# Reading a minibinder interface with a PadR family regulator

The target was a PadR family transcriptional regulator from Chloroflexota.

Target sequence: MSYKFLVLGLLSERPMSGYDIKKHVKTTLGAVTTASYGTLYPTLHKLLAEGSVEMQEIPQQGRPSKKLYFLTEQGRNELMAWLNRPAQADQVRREFLLKLYLARHLGAQQLREMVANRRRETETLLHTLEAGSHSVRTVEEQWIADYALSMCRAEINWLAQFEAQLGAA

Starting minibinder sequence: SEEEDLDLLNDLSEDTESFVVFPDYYTFKMADRLMEDIRFLIKKTKNKKIRSKAEILLEIAKIQVEIKKNQ

Co-folded model of the target and the binder:
Amino acid sequence: MSYKFLVLGLLSERPMSGYDIKKHVKTTLGAVTTASYGTLYPTLHKLLAEGSVEMQEIPQQGRPSKKLYFLTEQGRNELMAWLNRPAQADQVRREFLLKLYLARHLGAQQLREMVANRRRETETLLHTLEAGSHSVRTVEEQWIADYALSMCRAEINWLAQFEAQLGAA
Amino acid sequence: SEEEDLDLLNDLSEDTESFVVFPDYYTFKMADRLMEDIRFLIKKTKNKKIRSKAEILLEIAKIQVEIKKNQ
Repeated sequence: MSYKFLVLGLLSERPMSGYDIKKHVKTTLGAVTTASYGTLYPTLHKLLAEGSVEMQEIPQQGRPSKKLYFLTEQGRNELMAWLNRPAQADQVRREFLLKLYLARHLGAQQLREMVANRRRETETLLHTLEAGSHSVRTVEEQWIADYALSMCRAEINWLAQFEAQLGAA
Repeated sequence: SEEEDLDLLNDLSEDTESFVVFPDYYTFKMADRLMEDIRFLIKKTKNKKIRSKAEILLEIAKIQVEIKKNQ
């Protein structure tokens, strides 16, 4: 998933500086994707080149001009068209599942360690999500947080059962 | 104000990073303007932390200009 529609969505609310876009993308992406911060700049430059976003310099008295990014009419039309399409199936990079598929190439201890590491990583993520529950959230943000919590708990439960099965063998 | 200086610092930090990551997007005129804006903040701000960070940004931008000159 590209950052394109997240950026268009942010700019649909108000014009933003590059710093503001980066800040809100970083905050929002922590809840919805693992895409790295470095992907933002290629996305922003592509949107500028395509005409979905424009940048304007806003004069300020006695200070350097402020650079603001604006959603164009084309960008708004693209955002609304995308929101109205059914969600595509996620292209989930299930490296863990691929490694499980290939597990015959692992020793029993290596397999148990791989599964235990995944469980601990997911438990760490769960604790992070639970620690953030005190933040003020929009309704949409709360829906996403509830989803993330539910998915982490389900994965942890499956991994714990799988570890017990592996230990019993 | 200090809040305005911090906002400018944050914007300049973003612009400097963009110049480093996408140097071909920037002309020498754009790079010169970026450095002028950073120098404005260095001169204007009364906050020592903001000034120190802006001075670092200026050094980064100067280095990127030198890299661009040698291509």

All structures and binding outcomes described here were computed, and none was measured.

## The target's R63 loop and its lysines

The first candidate carried E4R, in the binder's first helix, where E4 made a backbone hydrogen bond to target R63. Predicted affinity was essentially unchanged, so the starting design remained the incumbent, the best design so far. R4 kept the hydrogen bond and lay against R63, bringing two positive charges together. The added contact may have offset the repulsion.

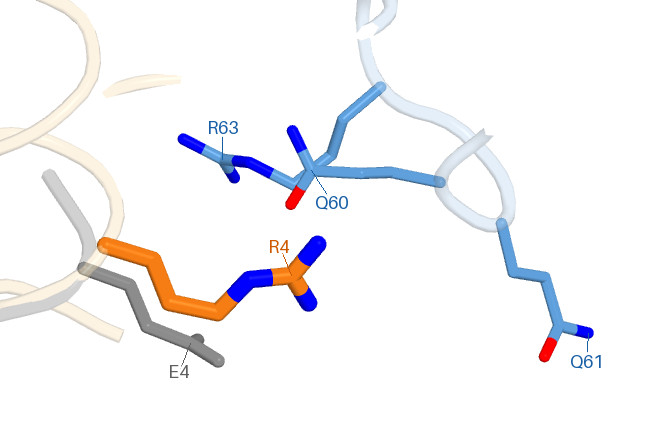
E4R near target Q60, Q61 and R63, with the old side chain gray, the new one orange and target residues blue. These views use one predicted model apiece and draw its polar contacts as dashes; the text counts only contacts that most of the models share.

In the second helix, F40E replaced a ring that rested on the target's loop residues G62, R63 and P64. Predicted affinity was lower. The candidate could not be placed reliably on the target, so its contacts were unknown. A charged carboxylate was probably a poor substitute for a broad surface covering proline and backbone.

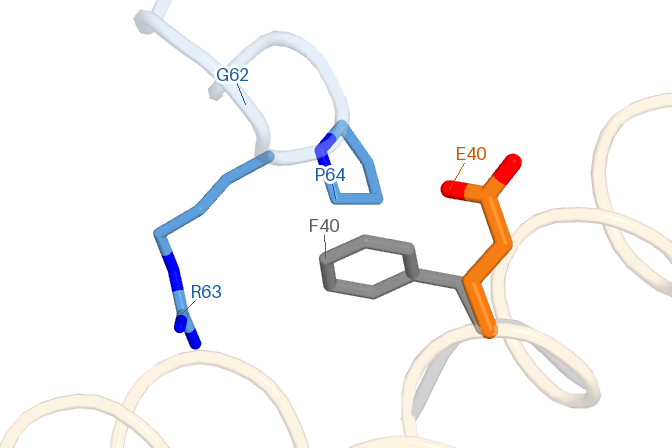
F40E, overlaid on the incumbent's pose, with target G62, R63 and P64.

Binder D15, in the first helix, formed a salt bridge with target K67, and the next mutation was D15L. This gave lower predicted affinity and no dependable model of the complex. Leucine cannot pair with a lysine's charge, which suggests that the salt bridge mattered.

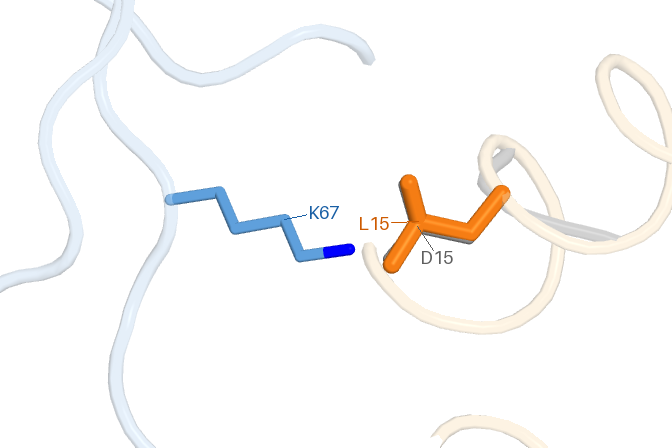
D15L, overlaid on the incumbent's pose, with target K67.

D5E lengthened the first-helix acid that paired with target R63. Predicted affinity came out lower, and the binder's placement was uncertain. Glutamate has the same charge as aspartate and an extra methylene group, so this pairing may have depended on reach and geometry.

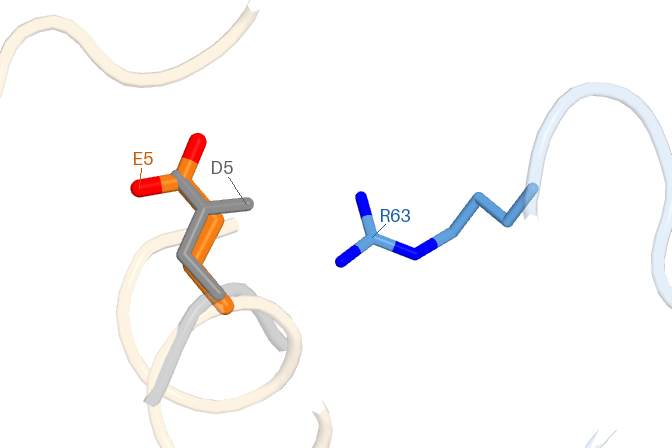
D5E, overlaid on the incumbent's pose, with target R63.

F40A reduced the binder's ring over target G62, R63 and P64 to a methyl group. The candidate had lower predicted affinity than the incumbent. No trustworthy arrangement emerged, but alanine presumably left much of that loop uncovered.

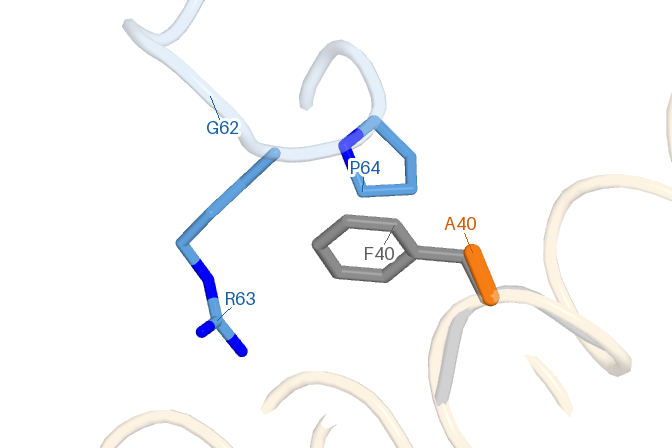
F40A, overlaid on the incumbent's pose, with target G62, R63 and P64.

E4V changed the binder residue whose contact with target R63 was a backbone hydrogen bond. Predicted affinity was lower, with no clear binding geometry. Since arginine had been tolerated here, losing the negative charge was an unlikely cause. Valine branches close to the backbone and suits helices less well than glutamate or arginine, so it may have unsettled the start of the helix.

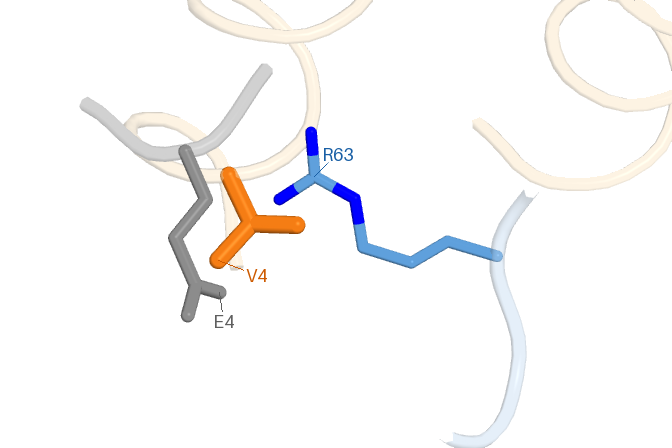
E4V with target R63.

Binder D37 touched target P64 from the second helix, and D37F put an aromatic ring in its place. The result was lower predicted affinity, and the new contacts could not be established. Rings often stack well on proline, but binder L8 and F40 already met P64, and there may have been no room for another large group.

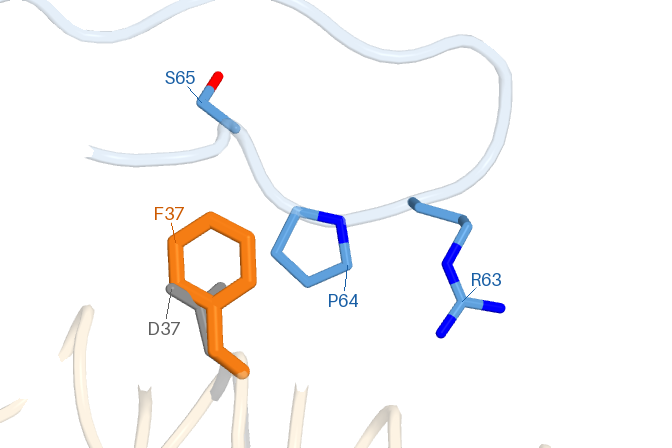
D37F, overlaid on the incumbent's pose, with target R63, P64 and S65.

With F40L, the binder's contact to target G62, R63 and P64 passed from an aromatic side chain to an aliphatic one. Predicted affinity was lower here too, and the model gave no firm placement. Taken with glutamate and alanine, leucine suggested that this position needed a large, flat face as well as hydrophobicity.

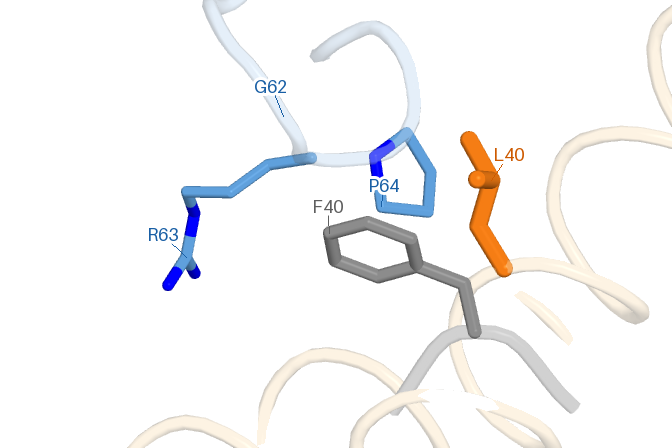
F40L with target G62, R63 and P64.

E14R reversed a charge midway along the first helix. Binder E14 lay against target G18, Y19 and Y41, formed a salt bridge with K22 and hydrogen-bonded to Y41. The mutation lowered predicted affinity and left the complex poorly defined. Arginine would have replaced attraction to K22 with repulsion, a plausible cause.

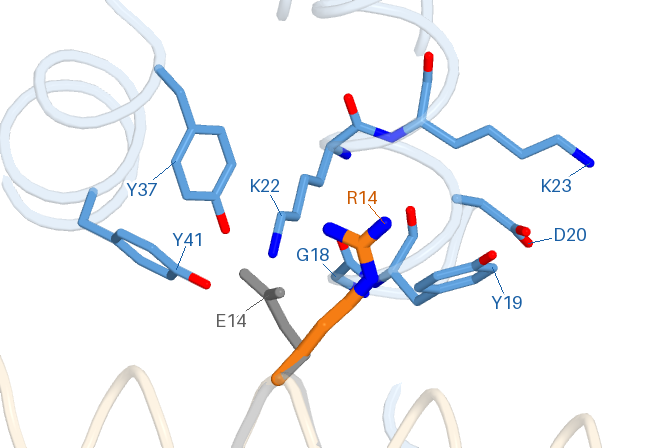
E14R, overlaid on the incumbent's pose, with target residues including G18, Y19, K22 and Y41.

K44E reversed a charge in the second helix, where binder K44 touched the likewise positive target R63. Predicted affinity was higher, and this candidate became the incumbent. E44 made no persistent contact with the target, and elsewhere binder E14 lost its hydrogen bond to target Y41. The benefit therefore probably came from relieving repulsion, which can improve a design without adding any contact.

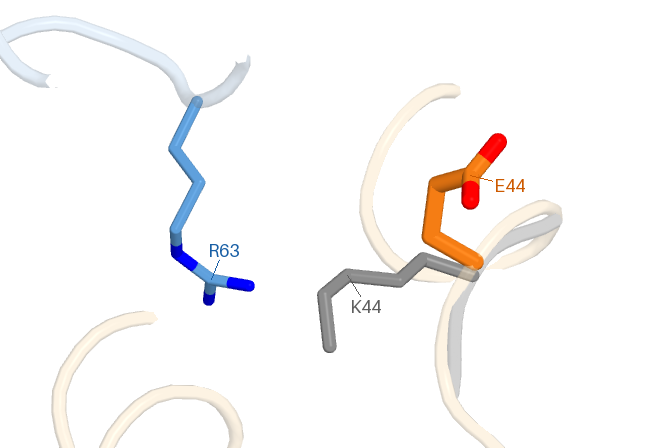
K44E with target R63.

## The helical surface around Y19, Y41 and H45

On the K44E background, F22D altered the loop between the binder's helices, where F22 then sat against target G38, Y41 and P42. Predicted affinity was much higher, and the new incumbent carried both mutations.

D22 touched target P42 and H45 and formed a hydrogen bond to H45. Along the first helix, binder E14 regained its hydrogen bond to target Y41, binder D15 regained its salt bridge to target K67, and binder E17 shifted its contact from target Y37 to Y41. Binder D11 lost a hydrogen bond to target S17. A small hydrogen-bond acceptor seems to have suited the histidine, and removing the bulky ring may have let the neighboring helix settle more favorably.

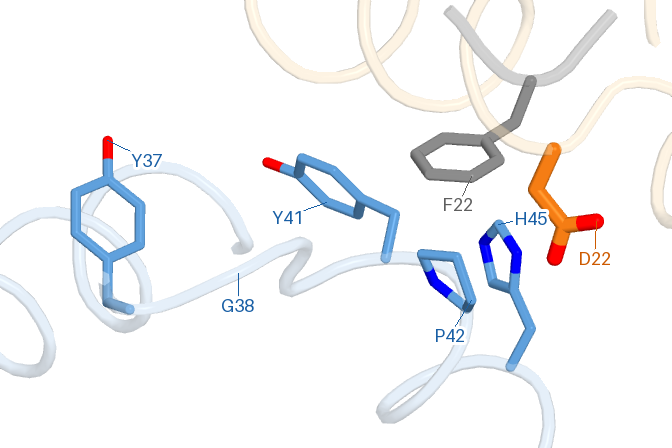
F22D with target Y37, G38, Y41, P42 and H45.

Next came E14F. In the incumbent, binder E14 contacted target Y19, K22 and Y41, with a salt bridge to the lysine and a hydrogen bond to Y41. The candidate showed higher predicted affinity and took over as incumbent, retaining K44E and F22D.

F14 gave up both polar bonds but nestled among target G18, Y19, K22, Y41 and L44. Binder E17, which also paired with target K22, gained a hydrogen bond to Y41. Tyrosine rings, a leucine and the hydrocarbon stem of a lysine offer considerable nonpolar surface. Phenylalanine likely filled this site better, while E17 satisfied its polar groups.

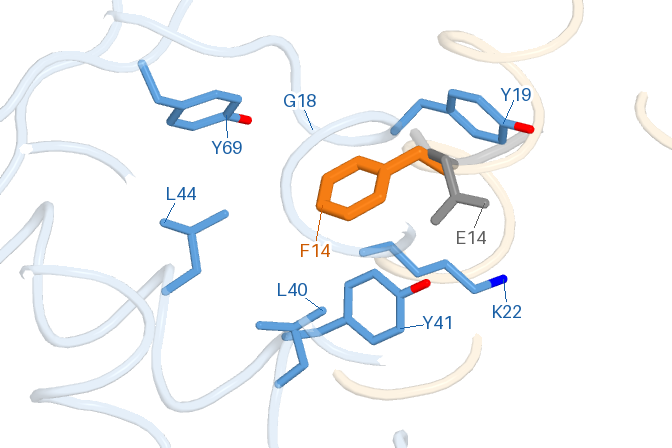
E14F with target G18, Y19, K22, L40, Y41, L44 and Y69.

One helical turn along, S18L replaced a binder serine that touched target Y41 and hydrogen-bonded to H45. Predicted affinity was lower, so serine stayed. L18 still met Y41 but lacked the hydrogen bond, and binder D22 lost contact with target P42. Binder D11 regained its bond to target S17 and binder Y25 reached target L48, apparently without making up the difference. The position seemed to prefer a small polar group.

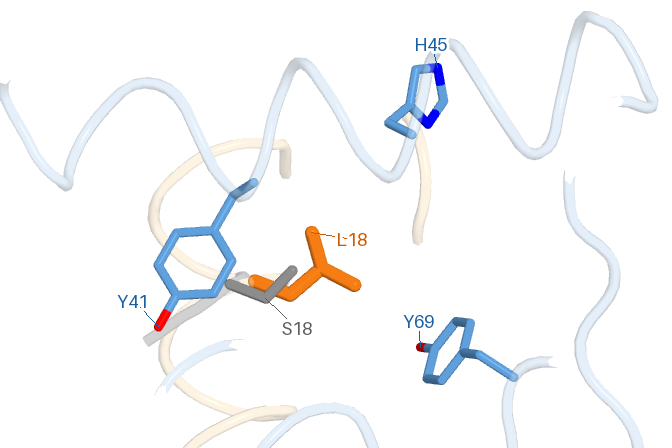
S18L with target Y41, H45 and Y69.

Binder N10 leaned on target Y19 from the first helix, and N10M made it longer and less polar. Predicted affinity stayed about level, and the mutation was not kept. M10 touched the same tyrosine and nothing new, so its extra hydrophobic surface may have found little to cover.

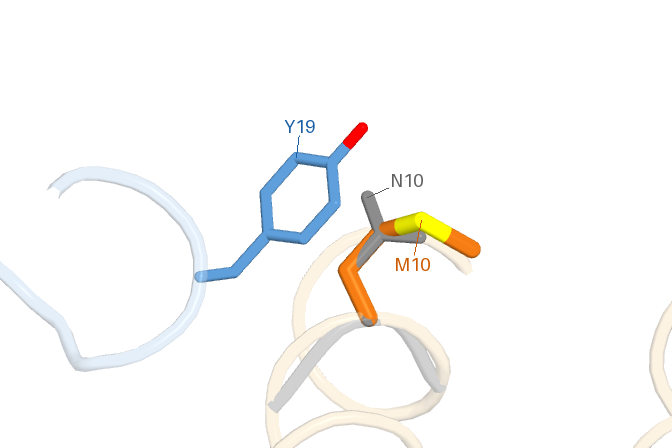
N10M with target Y19.

In the binder's loop, Y25F removed the hydroxyl from a ring that contacted target H45. There was little change in predicted affinity, and the incumbent stood. F25 touched both H45 and L48, while binder V21 gained contact with target P42. The hydroxyl appeared dispensable, though the contacts did not explain why the extra packing brought no gain.

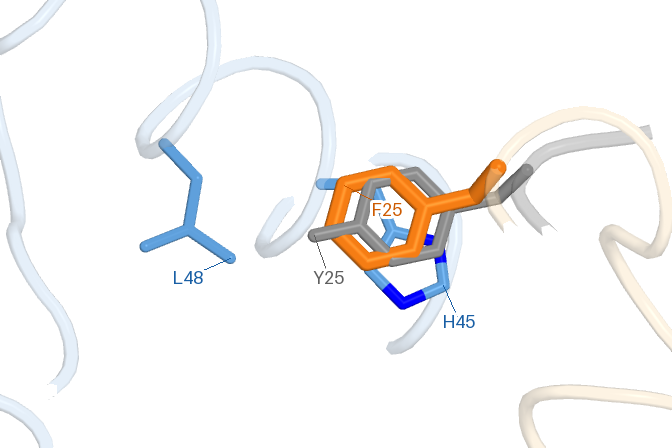
Y25F with target H45 and L48.

## The second helix against P64

F40W enlarged the binder's ring over target G62, R63 and P64. Predicted affinity was comparable to the incumbent's, and F40 was retained. W40 covered R63 and P64 but no longer G62, and binder D11 lost its salt bridge to target K66. Of the replacements tried here, only tryptophan was tolerated, supporting the inference that this loop favored an aromatic face.

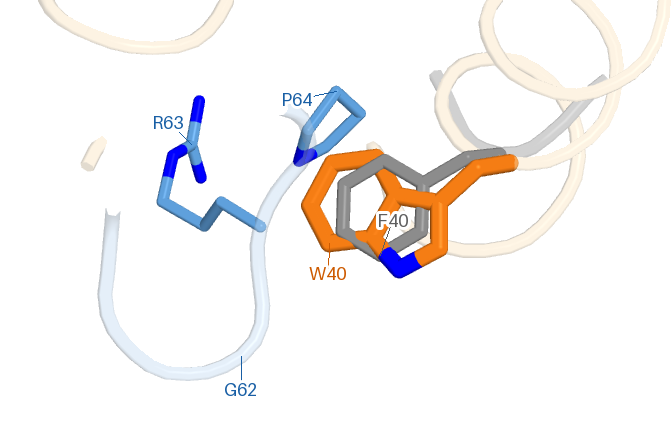
F40W with target G62, R63 and P64.

## The interface as a whole

The best design combined E14F, F22D and K44E. Its predicted affinity was much higher than the starting design's, and its interface was modelled with confidence.

Final sequence: SEEEDLDLLNDLSFDTESFVVDPDYYTFKMADRLMEDIRFLIKETKNKKIRSKAEILLEIAKIQVEIKKNQ

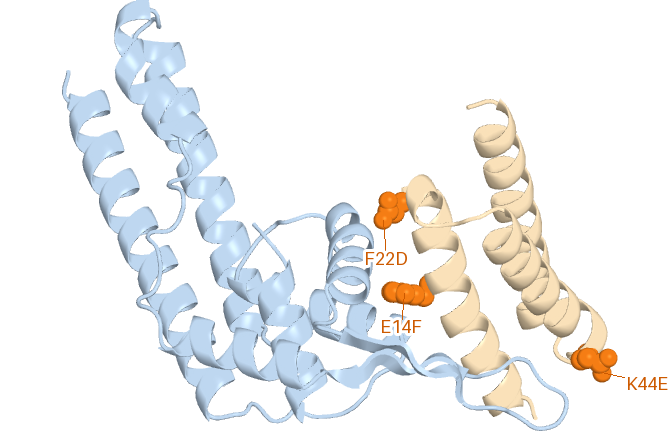
The final complex, with the target pale blue, the binder pale orange and side chains that differ from the start shown as orange spheres.

Against the target's helices, the predictions favored a phenylalanine at binder position 14, reaching target Y19, Y41 and L44, and small polar residues, binder S18 and D22, hydrogen-bonding to target H45. They disfavored arginine at 14 and the bulkier hydrophobic residues seen at 18 and 22. Binder positions 10 and 25 each tolerated the one alternative tried.

Around the target's R63 loop, the predictions favored an aromatic ring at binder position 40 and aspartates at 5 and 15, paired with target R63 and K67 respectively. Aspartate was preferred to phenylalanine at binder position 37, and position 4 accepted a long, helix-friendly side chain of either charge. The choices to avoid in the binder, on this computed evidence, were valine at 4, a longer acid at 5, leucine at 15, a nonaromatic residue at 40, and a lysine at 44 beside the target's R63.